# Side-chain replacements in a minibinder against a Bacillales antitoxin

A glutamate on a helix of the target, an antitoxin from Bacillales, stood out in the binding site because it hydrogen-bonded to the backbone at the very start of an 86-residue minibinder's first helix. None of these binders was made or assayed, so all structures and outcomes are computed predictions.

Target sequence: MATITFERAQKNLKEILNRVHENSETITIVPKNGHNTVIMPEQEYNQLIETMYLLQSPKNAERLLESVRQLQQKST

Starting binder: STLAEKIVPIIGSFIDSLRDKVETNAISVDEMEERLRLATNATEDLINMLDLMGGATGAAQIMMKQALDFRSQLKEIKKEIEAKAH

That glutamate was Glu50. The binder's first two helices and nearby loops lay along a mostly helical target surface running from Tyr45 to Lys74. Each variant carried one replacement in the binder and was compared with the reference, meaning the best design up to that point, initially the starting binder.

Variant 1. Tryptophan went in place of Phe14, a first-helix residue that lay against target Leu71 and Lys74. The replacement was predicted to be tolerated, and the reference stayed as it was. The indole kept both contacts and reached target Ser75, while elsewhere binder Leu52 traded target Asn60 for Tyr53. The larger ring apparently added little of value.

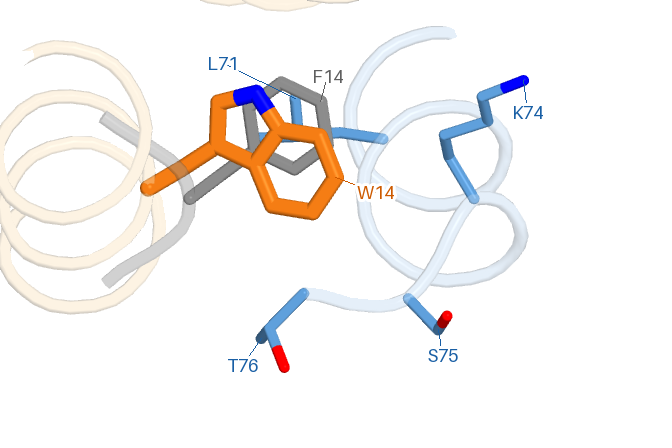
Tryptophan in place of Phe14, with the old side chain gray, the new one orange, and target Leu71, Lys74, Ser75 and Thr76 blue. These views use one predicted model apiece and draw its polar contacts as dashes; the description keeps to bonds found in a majority of the models.

Variant 2. This variant had methionine in place of Ile10, which touched target Val68 and Gln72 from the first helix. The modelled interaction held level, so isoleucine remained. Methionine met Gln72 but not Val68, suggesting that the Val68 contact from this position was dispensable.

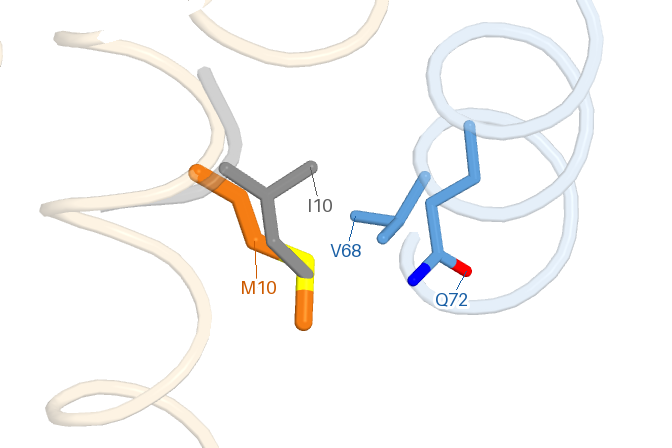
Methionine in place of Ile10, beside target Val68 and Gln72.

Variant 3. The second helix received serine in place of Asp45, which rested on target Arg63 and Leu64 and hydrogen-bonded to Ser67. By the model, this variant was far less likely to bind, and it was dropped. It could not be placed reliably on the target, leaving its contacts unknown. Serine may have been too short to keep the hydrogen bond, and it offered no negative charge near Arg63.

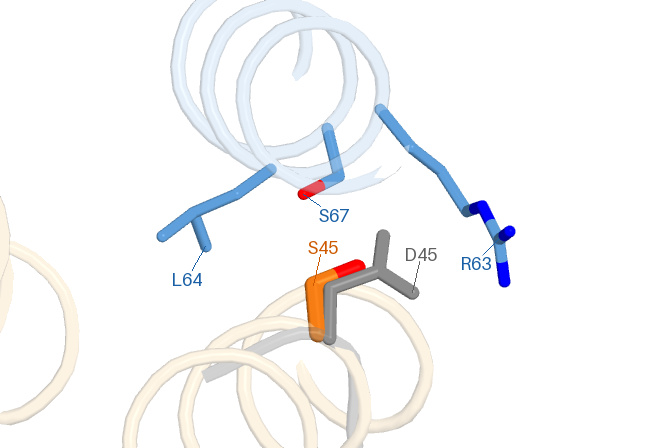
Serine in place of Asp45, overlaid on the reference pose with target Arg63, Leu64 and Ser67.

Variant 4. Leucine stood in place of Ile11, a first-helix residue that only grazed target Leu71. The replacement was predicted to be damaging and was not kept. No dependable bound arrangement emerged. So faint an original contact did not explain the loss, although isoleucine's shape may have mattered to the packing of the binder's own helices.

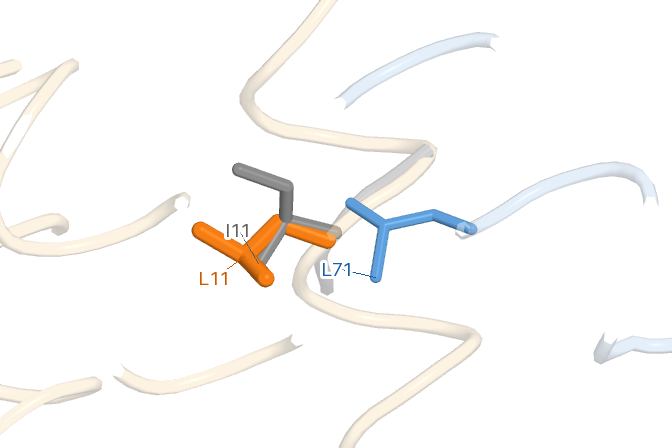
Leucine in place of Ile11, near target Leu71.

Variant 5. Valine went in place of Leu46, which brushed target Leu64 from the second helix. The modelled interaction became neither stronger nor weaker, and leucine stayed. Valine touched Leu64 just as lightly, while target Tyr53 gained binder Met49 and Leu52 as partners and lost binder Met53. The interface seemed to absorb the smaller side chain by rearranging.

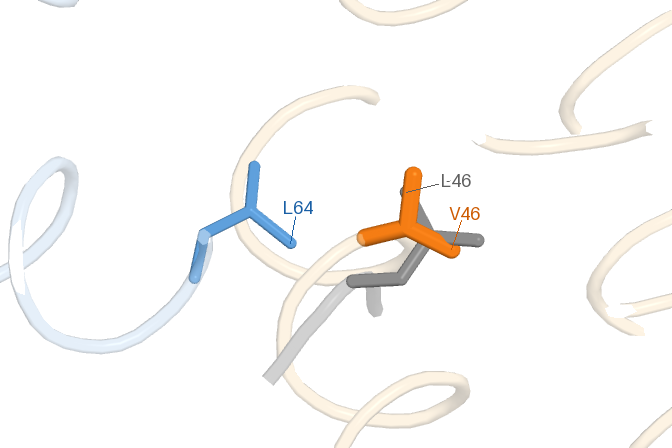
Valine in place of Leu46, near target Leu64.

Variant 6. The N-terminal loop carried arginine in place of Thr2, which sat against target Asn46, Gln47 and Glu50 and hydrogen-bonded to the last of these. The modelled interaction got weaker, so threonine was retained. Arginine made only a backbone hydrogen bond to Glu50, with no salt bridge, and binder Ala4 lost its own bond to that glutamate. A small polar residue probably fitted this helix start better than a long charged one.

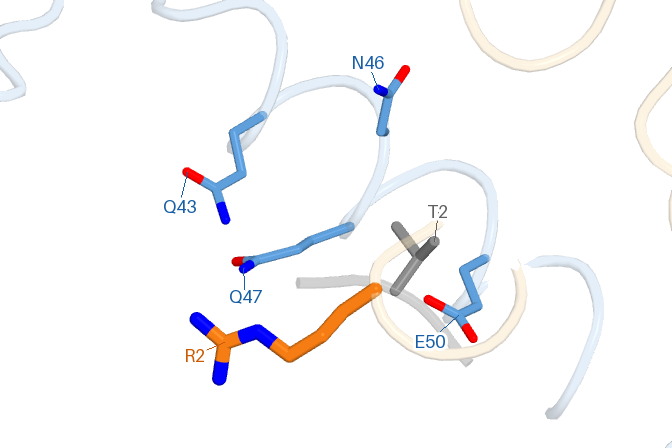
Arginine in place of Thr2, with target Gln43, Asn46, Gln47 and Glu50.

Variant 7. This variant had valine in place of Phe14, whose ring met target Leu71 and Lys74. By the model it was about as likely to bind as the reference, which was unchanged. Valine kept only the Leu71 contact, and binder Leu38 also reached that leucine. Together with the tryptophan result, this suggested that position 14 accepted hydrophobic side chains of quite different sizes.

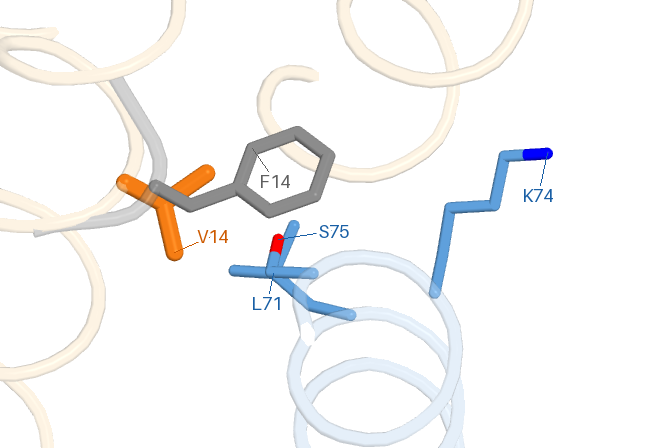
Valine in place of Phe14, beside target Leu71, Lys74 and Ser75.

Variant 8. Histidine stood in place of Leu3, which began the first helix, touched target Leu65 and bonded through its backbone to target Glu50. The change was predicted to be tolerated but was not carried forward. Histidine preserved the backbone bond and left Leu65 to lie against Glu50, adding a hydrogen bond there. The polar gain may have offset the hydrophobic loss.

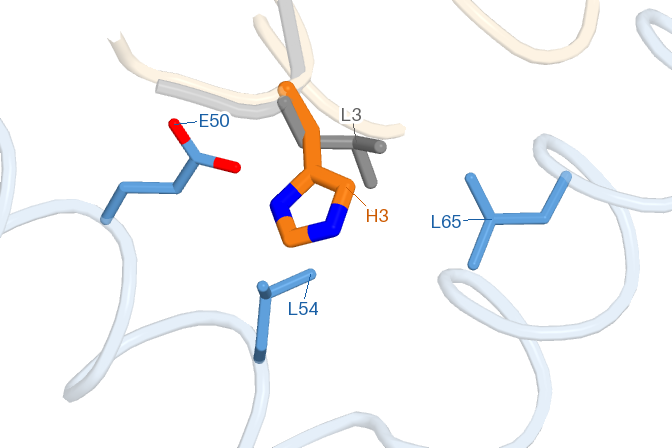
Histidine in place of Leu3, with target Glu50, Leu54 and Leu65.

Variant 9. The third helix received leucine in place of Gly58, which had no lasting contact with the target. The modelled interaction got stronger, and this variant became the reference. Leucine only skimmed target Glu42, hardly enough to account for the gain. Since leucine favors helices much more than glycine does, it may have steadied the binder itself.

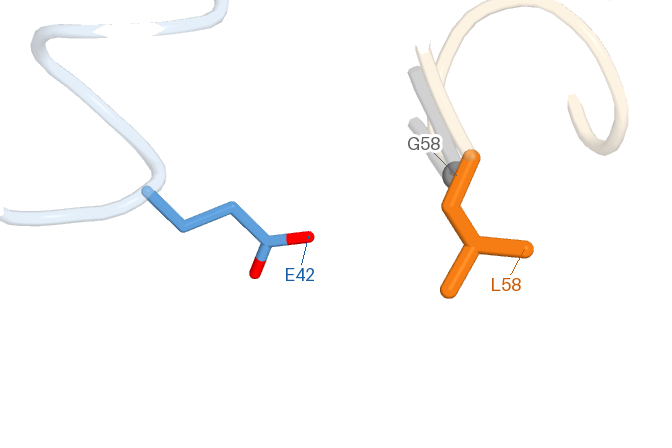
Leucine in place of Gly58, near target Glu42.

Variant 10. Serine went in place of Ala26, a loop residue lying away from the target. Predicted binding was essentially unchanged, and the Leu58 design remained the reference. Serine formed no persistent target contact either, so its hydroxyl presumably had no bearing on the interface.

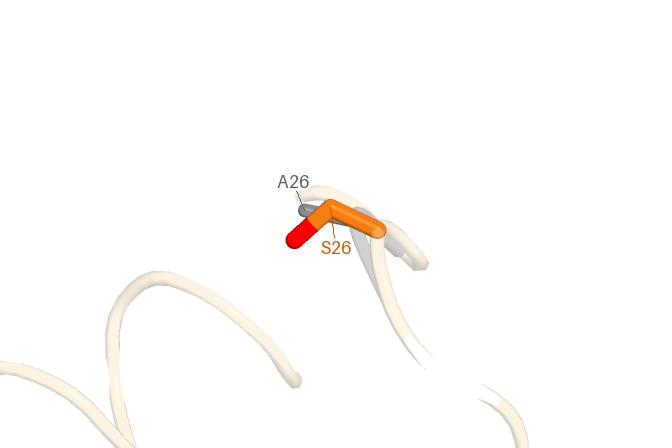
Serine in place of Ala26, with no target residue close enough to be drawn.

Variant 11. This variant had leucine in place of Ala42, which faced target Ser67 from the second helix. The replacement was predicted to be severely damaging and was discarded. Leucine touched target Ser67, Val68 and Leu71, and binder Asp45 switched from packing against target Arg63 to a salt bridge with it. However, binder Arg35 and Leu46 lost their contacts with target Lys74 and Leu64, respectively. Despite its added contacts, the bulkier residue probably disturbed a close fit between helices.

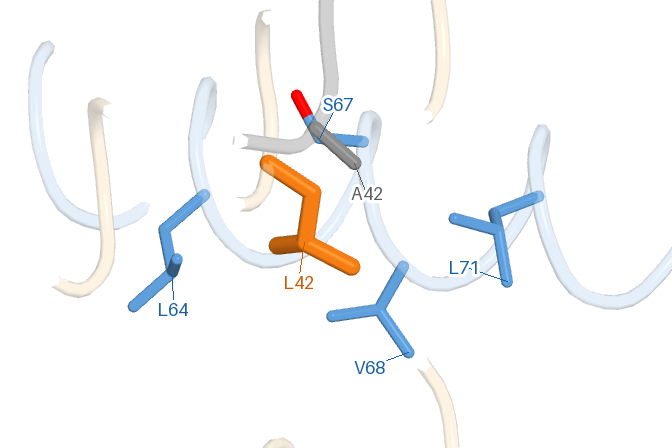
Leucine in place of Ala42, among target Leu64, Ser67, Val68 and Leu71.

Variant 12. Serine stood in place of Asp45, this time with Leu58 present. The aspartate had lain against target Arg63 and Leu64 and hydrogen-bonded to Ser67. The modelled interaction got much weaker, and aspartate was kept. Once more there was no trustworthy bound structure, supporting the inference that the carboxylate helped fix the second helix on the target.

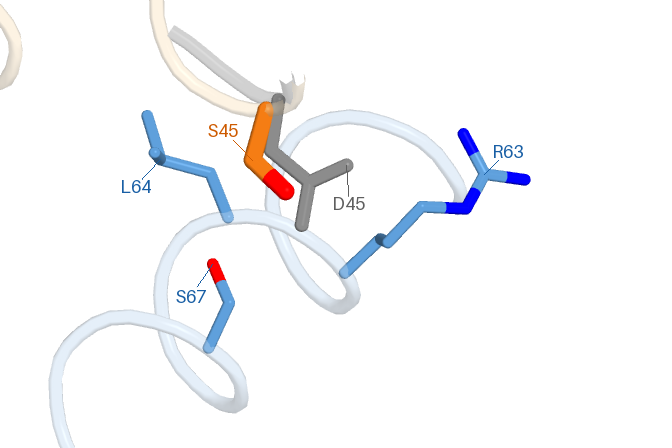
Serine in place of Asp45, superimposed on the reference pose beside target Arg63, Leu64 and Ser67.

Variant 13. The second helix carried leucine in place of Met49, which contacted target Glu50, Leu54 and Leu64. By the model, binding was no more or less likely, and methionine stayed. Leucine held both target leucines but not Glu50, and binder Leu46 came away from target Leu64. Covering that nonpolar pair appeared to be the position's main job, which either side chain could do.

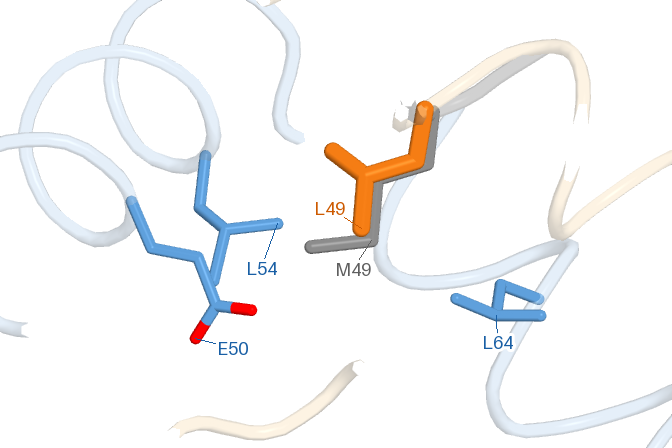
Leucine in place of Met49, with target Glu50, Leu54 and Leu64.

Variant 14. Asparagine went in place of Met53, which leaned on target Glu50 and Tyr53 late in the second helix. This was predicted to be tolerated, leaving the reference unchanged. Asparagine lost the Glu50 contact but stayed against Tyr53 and added a backbone hydrogen bond with it, perhaps making up for the smaller nonpolar surface.

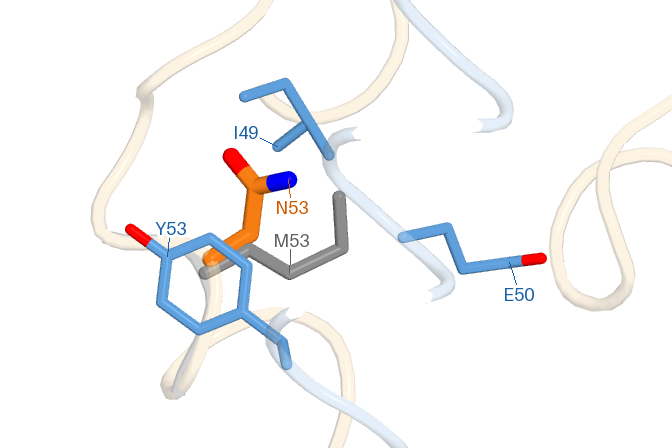
Asparagine in place of Met53, beside target Ile49, Glu50 and Tyr53.

Variant 15. The first helix received leucine in place of Ala4, whose contact was a backbone hydrogen bond to target Glu50. The variant was far more likely to bind, by the model, and became the reference. Leucine kept the bond and laid its side chain against Glu50, while binder Met49 shifted from that glutamate to target Tyr53 and Asn60. The added bulk may have sheltered the hydrogen bonds and improved the neighboring packing.

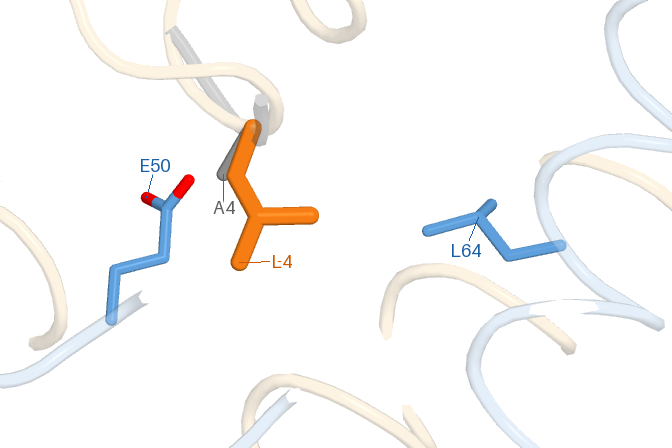
Leucine in place of Ala4, with target Glu50 and Leu64.

Variant 16. Aspartate stood in place of Glu31, a second-helix residue that lay along target Lys74 and formed a salt bridge with it. The modelled interaction stayed about the same, so glutamate remained. The shorter acid kept the bridge without the packing, and the positive charge of binder Arg35 came close to Lys74. Side-chain length seemed to matter little while the charge pair survived.

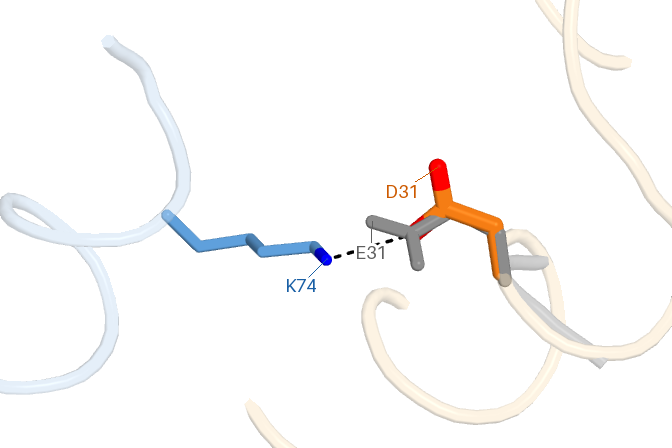
Aspartate in place of Glu31, near target Lys74.

Variant 17. This variant had tyrosine in place of Ile7, which met target Leu64 and Val68 from the first helix. Predicted to be tolerated but not advantageous, the replacement was set aside. Tyrosine kept both contacts and added target Leu65, but binder Leu3 lost Leu65 and binder Ala56 lost target Tyr53. The ring probably redistributed the packing without improving it.

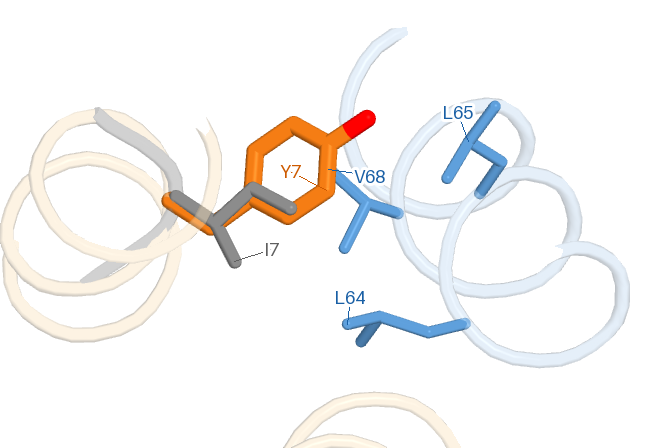
Tyrosine in place of Ile7, with target Leu64, Leu65 and Val68.

Variant 18. Tyrosine went in place of Arg35, which rested against target Lys74 from the second helix. The model left the likelihood of binding about where it was, and the reference stood. Tyrosine lay against the same lysine, suggesting that this contact depended more on side-chain surface than on charge.

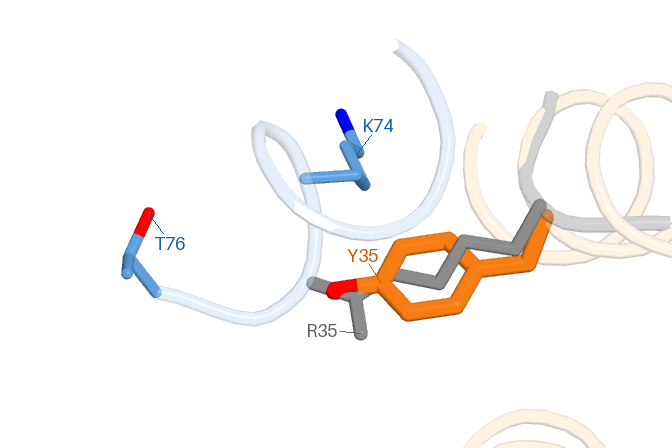
Tyrosine in place of Arg35, beside target Lys74 and Thr76.

The best design overall was variant 15, with leucine in place of both Ala4 and Gly58. By the model it was far more likely to bind than the starting binder, and its interface was predicted with confidence.

Final binder: STLLEKIVPIIGSFIDSLRDKVETNAISVDEMEERLRLATNATEDLINMLDLMGGATLAAQIMMKQALDFRSQLKEIKKEIEAKAH

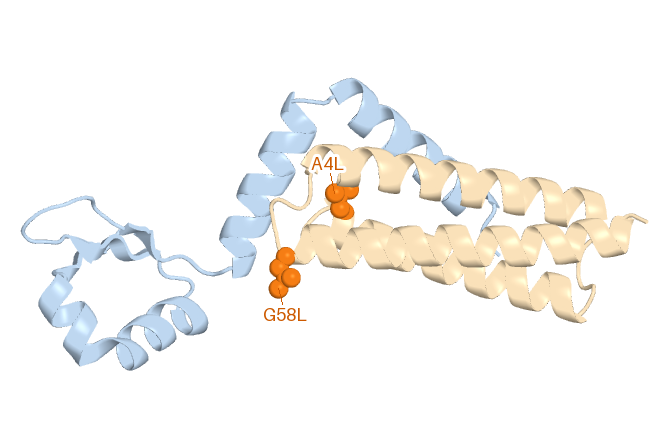
The whole final complex, with the target pale blue, the binder pale orange, and the changed side chains, Leu4 and Leu58, as orange spheres.

The predictions favored a binder that gripped target Glu50 with the start of a helix, using a small polar Thr2, backbone hydrogen bonds from positions 3 and 4, and a leucine at position 4 against the glutamate. On the binder's second helix, they favored a small Ala42 opposite target Ser67 and an acidic Asp45 bonded to that serine. Leucine was preferred to glycine at binder position 58, possibly for helix stability.

Around these positions, binder residues 7, 10, 14 and 49 lined the target's leucine-rich face and accepted the other largely hydrophobic side chains tried, while either acid at position 31 paired with target Lys74. The replacements to avoid, by the model, were above all serine at 45 and bulky leucine at 42, followed by arginine at 2 and leucine at 11.